Substitutions in a nanobody against an SgcJ/EcaC family oxidoreductase

The target was a bacterial SgcJ/EcaC family oxidoreductase: MPAHRPEECDQLLFKTIDTGDLDAALELYEPDAVFVVAPGQVVTGHAAIREVLRGMLAAGGVGNIEGVTSVVSTDGSVAFTRTKGSATHAGPDGKPVTVEFHSVEVVRKQPDGTWRIAIDDPSGMGLA

The starting binder was this nanobody, numbered sequentially along its chain: EVQLVESGGGLVQAGGSLRLSCVASGITLSSMMQAWYRQPPGNERDWVATILMDVTFYADSVKGRFTVSRDNAKNTLYLQMNSLEPEDTATYYCWDMRYEIWGQGTLVTVSS

The two are predicted to dock like this:
Amino acid sequence: MPAHRPEECDQLLFKTIDTGDLDAALELYEPDAVFVVAPGQVVTGHAAIREVLRGMLAAGGVGNIEGVTSVVSTDGSVAFTRTKGSATHAGPDGKPVTVEFHSVEVVRKQPDGTWRIAIDDPSGMGLA
Amino acid sequence: EVQLVESGGGLVQAGGSLRLSCVASGITLSSMMQAWYRQPPGNERDWVATILMDVTFYADSVKGRFTVSRDNAKNTLYLQMNSLEPEDTATYYCWDMRYEIWGQGTLVTVSS
């Protein structure tokens, strides 16, 4: 399912991972998209990103989106998005622990007017 | 207070093994992204390995020798280091994505 606004890239990504539709999730990424796996370290391309998405599905999905905002370039061709979310996991003592996360994605407008992720940084503003 | 505390470093002969631990307090490590880095004496901090949920990634120089893992019940990140080489000598640091924090480091010295 294609994204028609920058924010939909993240909204559809979470939905497609949660429903196990990894082919649809992967189509939200550009073929040469970059995924940040640590400060200063990336993996590139659909093959590597599929492995990340598979791991997210195996962990039970990515959690709940609480909000997505975007900042769009003046010519409307590129944007970044900020996704705020939360996940609840069993803590060390078995009690539920709710953790918050923030991610940043750079998304680009495609020739057909849809949007795809060019850079995915699940740590948000993380610098080493 | 949020902390990461590395341990398990020490002196080891080339070809040997060590397991590093990174115990987290004040945060829960599960289903998040953590990484190991190392800083050789007199050099910049280099990426070693990442665990993102249950997916792992490794620097080429350590593939097949190092394994990163996480024990959610103990809130602990591990780095199993096998077939150690003198070039692995460094202070090893763990890093957590959510709080963007580093531990104090644990020194690994591999003698030839």
């Amino acid at each position: 399912m294609p994204a028609h606004r920058p924010e939909e890239c993240d909204q559809l990504l979470f939905k497609t991972i949660d429903t196990g539709d990894l082919d649809a999730a992967l189509e939200l990424y550009e073929p040469d998209a970059v995924f940040v796996v640590a400060p200063g370290q990336v993996v590139t391309g659909h093959a590597a990103i599929r492995e990340v998405l598979r791991g997210m599905l195996a962990a039970g999905g990515v959690g709940n989106i609480e909000g997505v905002t975007s900042v769009v370039s003046t010519d409307g061709s590129v944007a970044f998005t900020r996704t705020k979310g939360s996940a609840t996991h069993a803590g060390p003592d078995g009690k539920p622990v709710t953790v918050e996360f923030h991610s940043v994605e750079v998304v680009r407008k495609q020739p057909d007017g849809t949007w795809r992720i060019a850079i995915d940084d699940p740590s948000g503003m993380g610098l080493a | 207070e949020v902390q990461l505390v590395e341990s398990g470093g020490g002196l080891v002969q080339a070809g040997g093994s060590l397991r590093l631990s990174c115990v987290a307090s004040g945060i829960t490590l599960s289903s998040m992204m953590q990484a190991w880095y190392r800083q050789p004496p007199g050099n910049e901090r280099d990426w070693v390995a990442t665990i993102l949920m249950d997916v792992t990634f490794y620097a080429d120089s350590v593939k097949g020798r190092f394994t990163v893992s996480r024990d959610n019940a103990k809130n602990t990140l591990y780095l199993q280091m096998n077939s150690l080489e003198p070039e692995d000598t460094a202070t090893y640091y763990c890093w957590d994505m959510r709080y963007e924090i580093w531990g104090q480091g644990t020194l690994v010295t591999v003698s030839s």

All structures, gains, losses and neutral effects described here were computed, and none was measured.

The first step changed the binder's serine 31 to glycine in CDR1 and threonine 50 to valine in CDR2. Ser31 had no stable contact, while Thr50 rested against target Val37 and hydrogen-bonded to its backbone. The predicted effect on binding was strongly unfavorable, and the variant could not be placed reliably on the target. Valine resembles threonine in shape but lacks its hydroxyl, so a lost hydrogen bond was a plausible cause, although glycine could also have loosened CDR1.

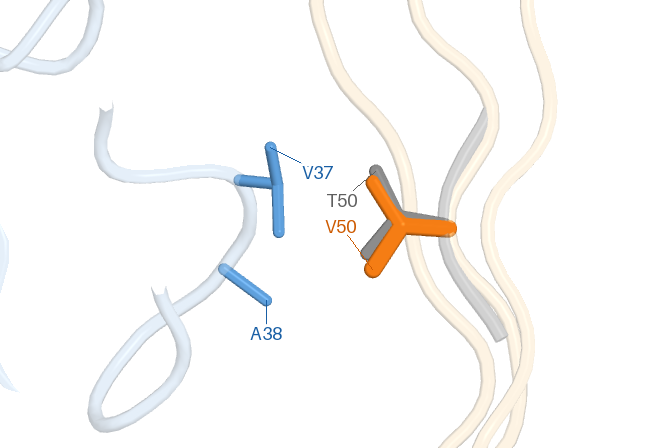
Threonine 50 to valine, overlaid on the earlier pose near target Val37 and Ala38, with the old side chain gray, the new one orange and target residues blue. These views use one predicted model apiece and draw its polar contacts as dashes; some don't hold up in repeat predictions, and the text doesn't count them.

The second step paired methionine 33 to tyrosine with threonine 50 to valine. Met33, in CDR1, touched target Val37 and Pro122, so both old residues met the same valine. Following these substitutions, the complex showed severely impaired binding in the prediction, with no dependable pose. A rigid ring may have fitted poorly in place of methionine, but the repeated loss of the hydroxyl could have been enough.

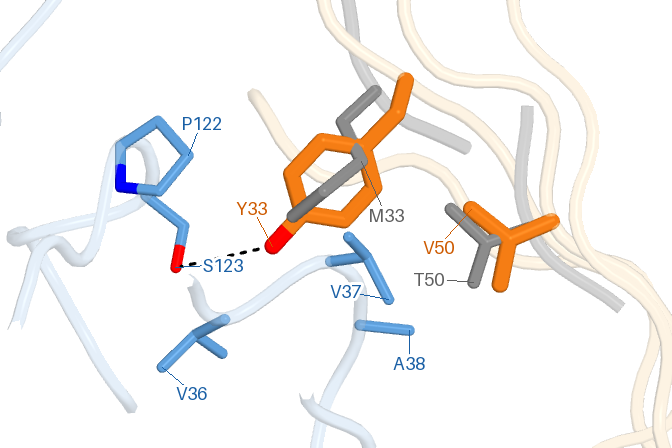
Methionine 33 to tyrosine and threonine 50 to valine, near target Val37, Ala38 and Pro122.

Next came threonine 50 to phenylalanine and aspartate 54 to leucine, both in CDR2. Thr50 held the backbone of target Val37, and Asp54 lay against target Gly55, in a helix. The variant was predicted to bind far less tightly than its parent, still the starting design. Its position on the target was uncertain. Phenylalanine probably brought too much bulk, and no hydrogen bond, to a site close to the target's backbone.

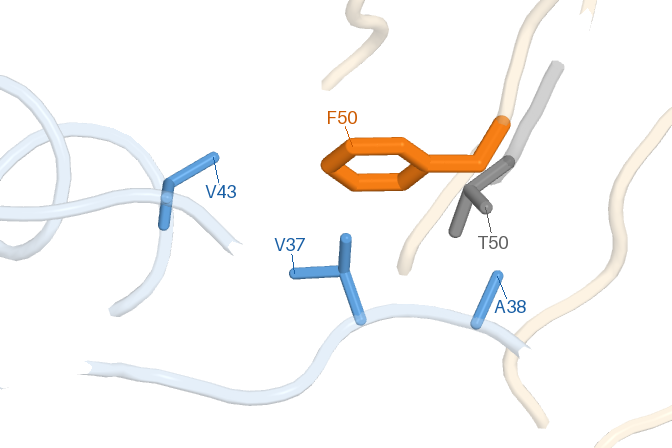
Threonine 50 to phenylalanine, near target Val37, Ala38 and Val43.

The fourth step changed alanine 35 to serine and leucine 52 to arginine. Ala35, in CDR1, grazed target Ala38, and Leu52, in CDR2, touched target Phe35. The variant showed much poorer predicted binding, and no trustworthy complex emerged. Burying arginine's charge in hydrophobic surroundings seemed the likelier problem, though the serine was not tested separately.

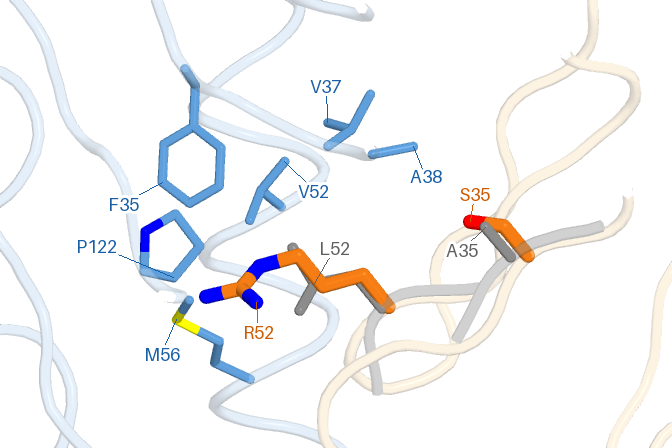
Leucine 52 to arginine and alanine 35 to serine, near target Phe35, Ala38 and Val52.

The fifth step changed threonine 28 to isoleucine in CDR1 and methionine 53 to isoleucine in CDR2. Thr28 touched target Val97, and Met53 reached target Met56, Ala59 and Val62. In the model, this variant looked like a better binder than the parent. Ile28 kept target Val97 and added Pro92, while Ile53 settled against target Gly55 and Met56. Binder Leu52 gained target Val52, and binder Val55 lost target Gly55. A larger nonpolar side chain plausibly suited the proline and valine beside position 28, but either substitution could have contributed. The variant became the parent.

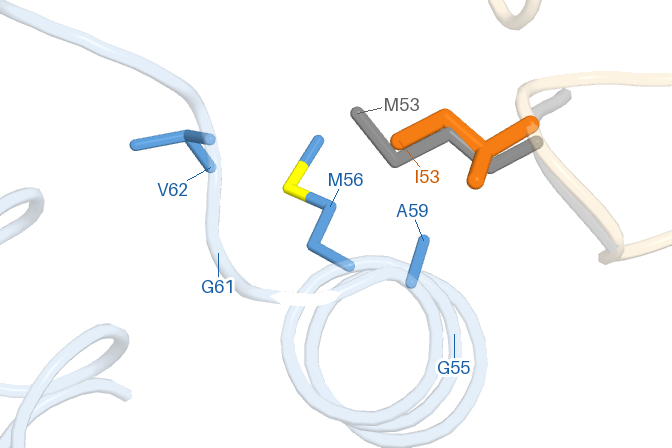
Methionine 53 to isoleucine, near target Gly55, Met56, Ala59 and Val62.

The following step combined serine 31 to tyrosine with methionine 97 to valine. In the new parent, Ser31 hydrogen-bonded to target His89, and Met97, in CDR3, lay against target Pro122 and Ser123. The computed effect on binding was about neutral. Tyr31 traded the hydrogen bond for packing against that histidine, and the binder's shorter Val97 retained only target Ser123. Either both changes were tolerated or they offset each other, and neither was kept.

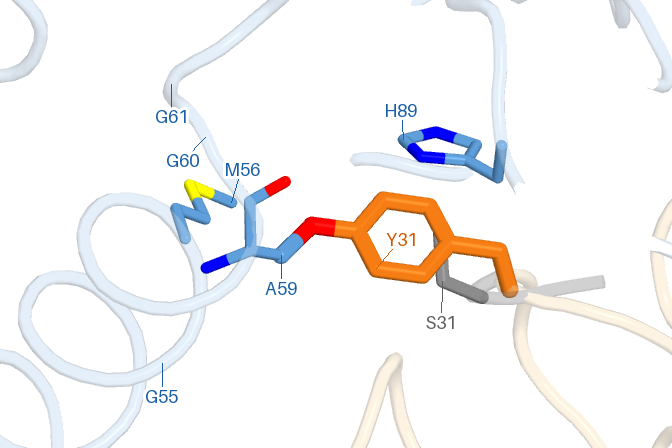
Serine 31 to tyrosine, near target Met56, Ala59 and His89.

The seventh step changed threonine 50 to tyrosine and tyrosine 99 to alanine. Thr50 still bonded to the backbone of target Val37, whereas Tyr99, in CDR3, had no lasting contact. After these substitutions, modelled binding was badly impaired and the pose was unresolved. Tyrosine has a hydroxyl, but carries it at the far end of a ring, presumably too far out to stand in for threonine's.

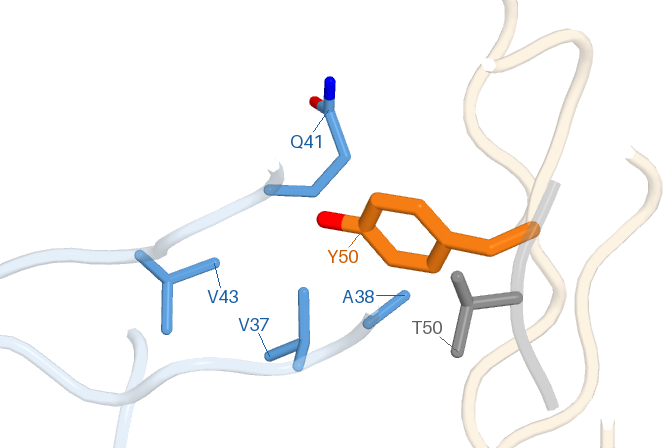
Threonine 50 to tyrosine, near target Val37, Ala38, Gln41 and Val43.

Leucine 52 to threonine was then tried with methionine 97 to serine. Leu52 touched target Phe35 and Val52, and Met97 touched target Pro122 and Ser123. This complex was expected to be much weaker than the parent's, and no reliable arrangement was found. Both substitutions put small polar residues in place of larger nonpolar ones, probably removing packing at separate parts of the interface at once.

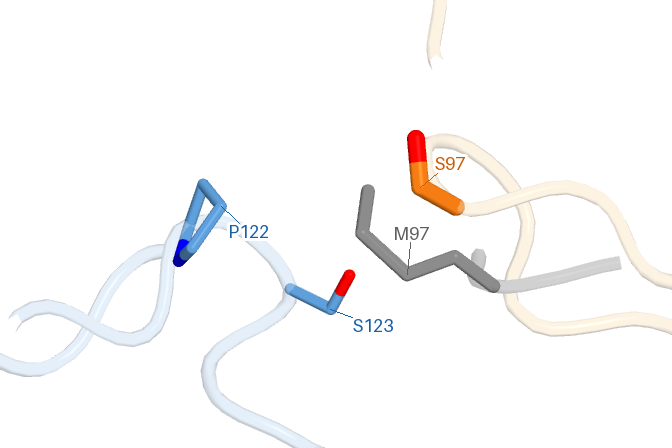
Methionine 97 to serine, near target Pro122 and Ser123.

The ninth step changed threonine 50 to methionine and phenylalanine 57 to valine. Beside Thr50's bond to target Val37, the CDR2 residue Phe57 covered a patch formed by target Val37, Val43 and Val52. The variant showed far poorer computed binding and had no credible pose. Methionine could not supply the hydroxyl, and valine was probably too small to cover the patch.

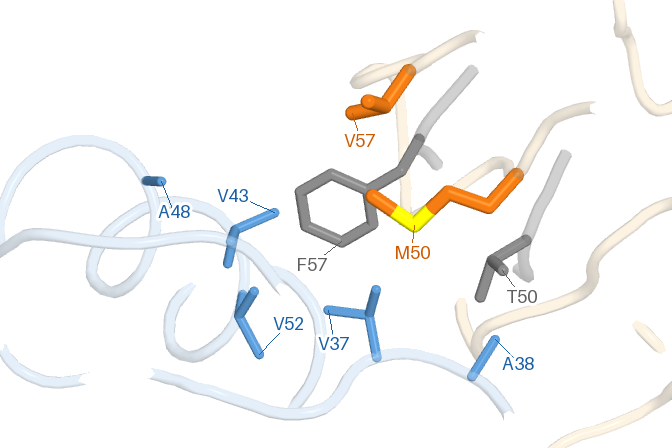
Phenylalanine 57 to valine and threonine 50 to methionine, near target Val37, Val43 and Val52.

The tenth step changed isoleucine 28 to lysine and methionine 32 to tryptophan, both in CDR1. Ile28 touched target Pro92 and Val97, while Met32 had no persistent contact in this parent. The prediction made this look like a worse binder. Lys28 held no stable contact, although Trp32 reached target Met56. Binder Leu52 lost target Phe35, and binder Asn75 lost target Pro92. The lysine apparently gave up nonpolar packing without finding a charged partner, and the bulky tryptophan may have disturbed its neighbors. The parent stayed.

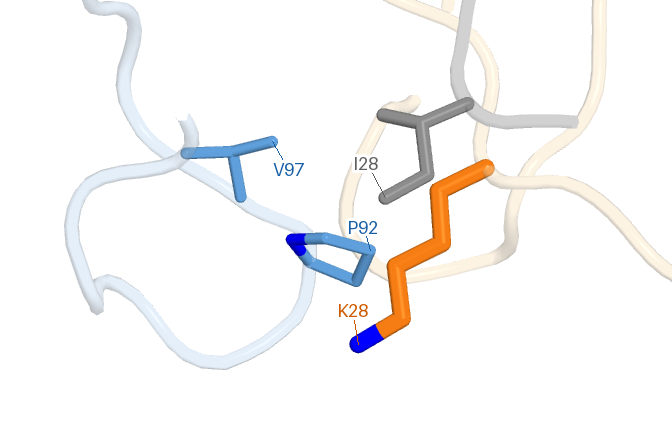
Isoleucine 28 to lysine, near target Pro92 and Val97.

Next were leucine 29 to tyrosine and isoleucine 53 to glycine. Leu29, in CDR1, made no regular contact, and Ile53 lay on target Gly55 and Met56. The predicted effect was favorable. Tyr29 made no regular contact either, and Gly53 only brushed target Gly55 and Ala59, but the pose shifted. Binder Met32 now reached target Met56 and Val62, and binder Leu52 gained target Gly55 while leaving Phe35. Binder Ile28 lost target Val97, and binder Asn75 lost target Pro92. Removing the side chain at 53 may have let its neighbors settle onto the helix, though an indirect effect of the tyrosine was also possible. Both substitutions were carried forward.

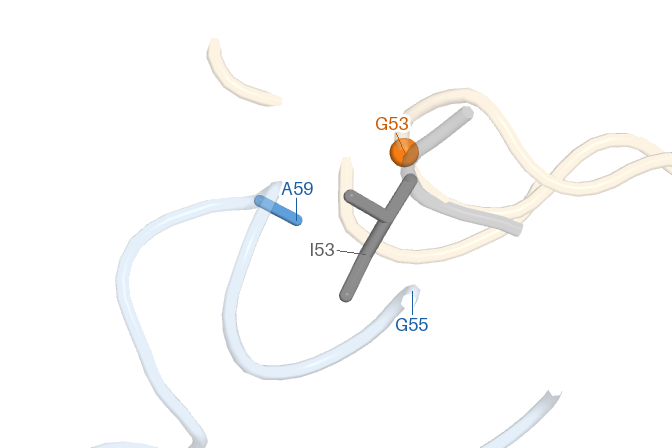
Isoleucine 53 to glycine, with the old binder overlaid on the new pose, near target Gly55 and Ala59.

The twelfth step changed glycine 26 to phenylalanine and methionine 97 to histidine. Gly26, in CDR1, had no stable contact, and Met97 still touched target Pro122 and Ser123. Following the substitutions, the complex showed impaired predicted binding. His97 kept that packing and added hydrogen bonds to both residues, and binder Tyr29 gained target His89, while Phe26 found no partner. However, binder Met32 lost target Met56 and Val62, and binder Leu52 lost target Val52. The new polar bonds seemingly did not repay the lost hydrophobic packing, and the variant was dropped.

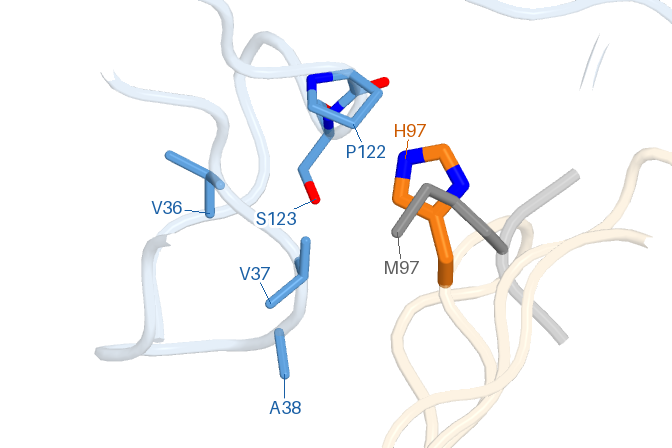
Methionine 97 to histidine, near target Pro122 and Ser123.

The thirteenth step changed leucine 52 to tyrosine and valine 55 to tyrosine. Both CDR2 residues faced the target's helix, Leu52 at its Val52, Gly55 and Met56, and Val55 at its Glu51 and Gly55. The variant was modelled as binding far less tightly than the parent and could not be positioned with confidence. The large rings probably crowded a surface where the target's glycine allowed a close approach.

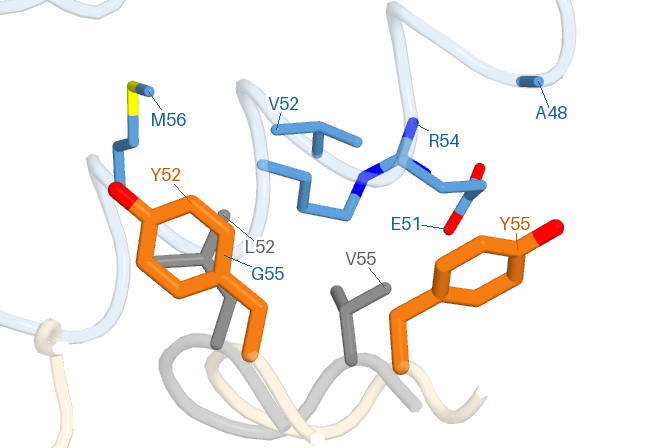
Leucine 52 to tyrosine and valine 55 to tyrosine, near target Glu51, Val52, Gly55 and Met56.

Serine 30 to proline then accompanied leucine 52 to phenylalanine. Ser30, in CDR1, skimmed target His89, and Leu52 sat on the helix as before. The variant showed much poorer predicted binding. Phe52 retained target Val52 and Met56 but not Gly55, and Pro30 had no stable contact. Binder Tyr29 gained target His89, and binder Glu100 gained target Ser123. These modest changes did not explain so large a drop. A poorly fitting ring at 52 or a proline straining CDR1 might have been responsible.

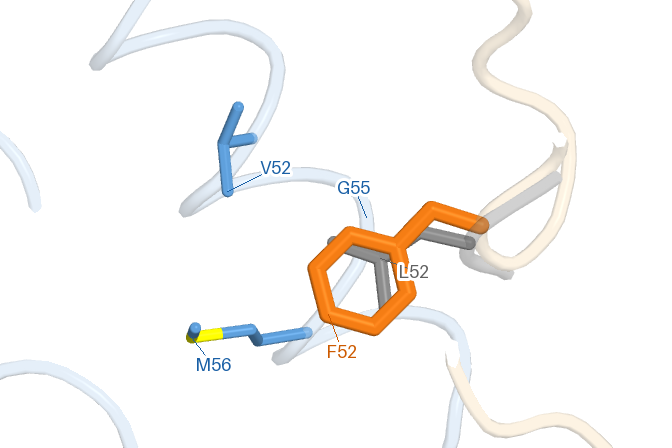
Leucine 52 to phenylalanine, near target Val52, Gly55 and Met56.

The fifteenth step changed glycine 26 to glutamate and isoleucine 28 to arginine. Gly26 had no partner, and Ile28 by then made only glancing contact with target Pro92. As modelled, the variant looked neither better nor worse than the parent. Arg28 formed a salt bridge with target Asp93, while Glu26 remained unengaged. Binder Asn75 and Glu100 gained target Pro92 and Ser123, respectively, and binder Met32 lost target Val62. Unlike the earlier lysine, arginine found an acidic partner, which may have offset the lost packing. The parent was retained.

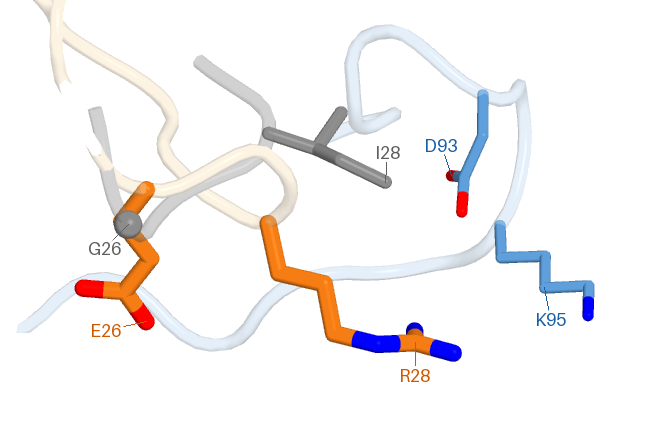
Isoleucine 28 to arginine and glycine 26 to glutamate, with the old binder overlaid on the new pose, near target Asp93 and Lys95.

The next step combined isoleucine 28 to threonine, a reversion, with methionine 97 to serine. Ile28 grazed target Pro92, and Met97 touched target Pro122 and Ser123. The computed effect was unfavorable. Thr28 regained target Val97, but the binder's Ser97 scarcely reached target Ser123. Binder Met32, Leu52 and Arg98 lost target Val62, Val52 and Phe101, respectively. Serine was probably too small and polar to replace methionine, though the reversion could have shared the cost. Neither was kept.

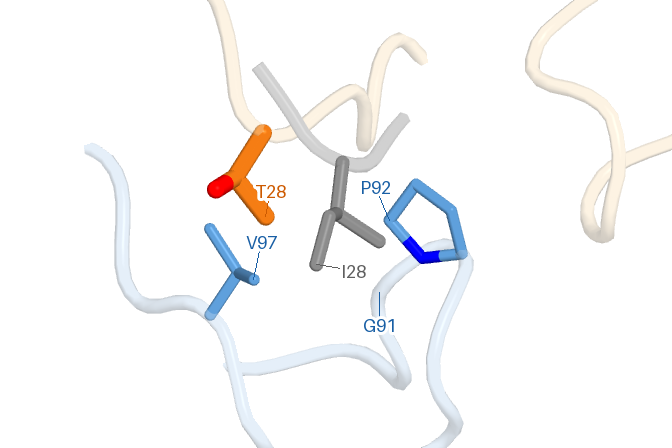
Isoleucine 28 to threonine, with the old binder overlaid on the new pose, near target Gly91, Pro92 and Val97.

The seventeenth step changed methionine 32 to leucine and leucine 52 to isoleucine. Met32 touched target Met56 and Val62, and Leu52 touched target Val52, Gly55 and Met56. This complex was predicted to be tighter than the parent's. Both new residues kept the same partners, so the contacts alone did not explain the gain. Branched side chains of similar size may have fitted more snugly, with leucine also having less flexibility to lose than methionine. The pair was carried forward.

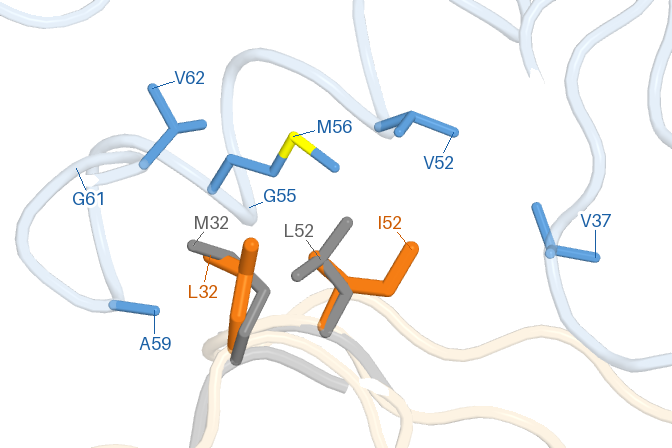
Leucine 52 to isoleucine and methionine 32 to leucine, near target Val52, Gly55, Met56 and Val62.

Leucine 32 to serine was then paired with valine 55 to isoleucine. Leu32 lay against target Met56 and Val62, and Val55 against target Glu51 and Gly55. The variant showed poorer modelled binding. Ile55 kept its contacts and added target Arg54, and binder Met33 gained target Pro122. Ser32, however, lost its hold, and binder Ile28 came away from target Ala90, Gly91 and Pro92. Removing the hydrophobic side chain at 32 may have unseated CDR1. The parent stayed.

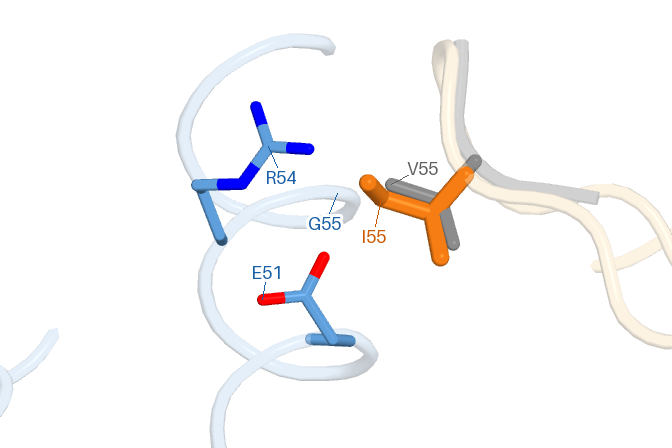
Valine 55 to isoleucine, near target Glu51, Arg54 and Gly55.

The nineteenth step changed tyrosine 99 to histidine and glutamate 100 to aspartate in CDR3. Tyr99 now hydrogen-bonded to target His89 and touched target Val99, while Glu100 brushed target His102, Ser123, Met125 and Gly126. In the prediction, the variant looked about as good a binder as the parent. His99 kept target Val99 without the hydrogen bond, and Asp100 lightly met target Met125 and Leu127. That bond appeared dispensable in this pairing, and the substitutions were not adopted.

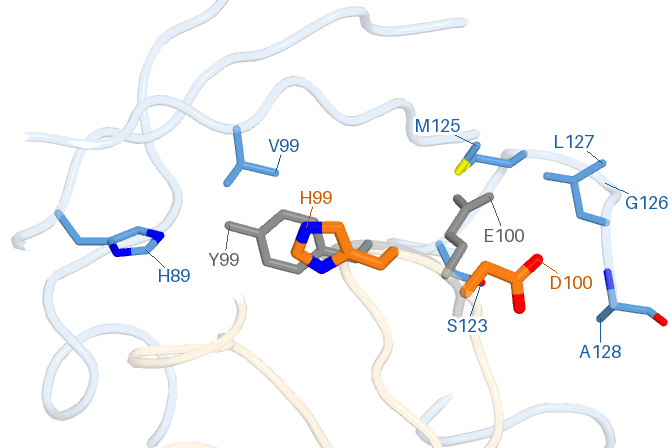
Glutamate 100 to aspartate and tyrosine 99 to histidine, near target His89, Val99, Met125 and Leu127.

The best design was the one from the seventeenth step, with a confidently modelled interface and far better predicted binding than the start. It carried the substitutions to Ile28, Tyr29, Leu32, Ile52 and Gly53: EVQLVESGGGLVQAGGSLRLSCVASGIIYSSLMQAWYRQPPGNERDWVATIIGDVTFYADSVKGRFTVSRDNAKNTLYLQMNSLEPEDTATYYCWDMRYEIWGQGTLVTVSS

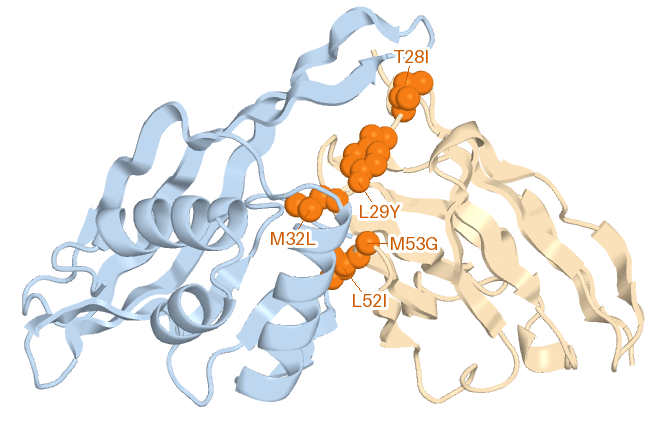
The whole final complex, with the target pale blue, the binder pale orange and the side chains that differ from the start as orange spheres.

The predictions favored close, mostly nonpolar packing around a few backbone hydrogen bonds. At the target's Val37 to Pro39 stretch, they favored binder Thr50, with its short reach to the Val37 backbone. Every replacement fared far worse, although each came with another substitution. Binder Met33 and Phe57 packed against target Val37, while binder Tyr37 and Trp95 met target Ala38 and Pro39, the tyrosine bonding to the proline's backbone. The latter two binder residues were never varied.

Along the target's Val52 to Val62 surface, the predictions favored medium aliphatic side chains, binder Leu32 and Ile52, with glycine at 53 and valine at 55. At the edges, they favored binder Ile28 against target Ala90 to Pro92, and a nonpolar residue at binder 97 near target Pro122 and Ser123. They argued against replacing Thr50, against aromatic, charged or small polar residues at 52, and against serine at 32 or 97. Added hydrogen bonds or a salt bridge brought no predicted gain when hydrophobic packing was lost alongside them.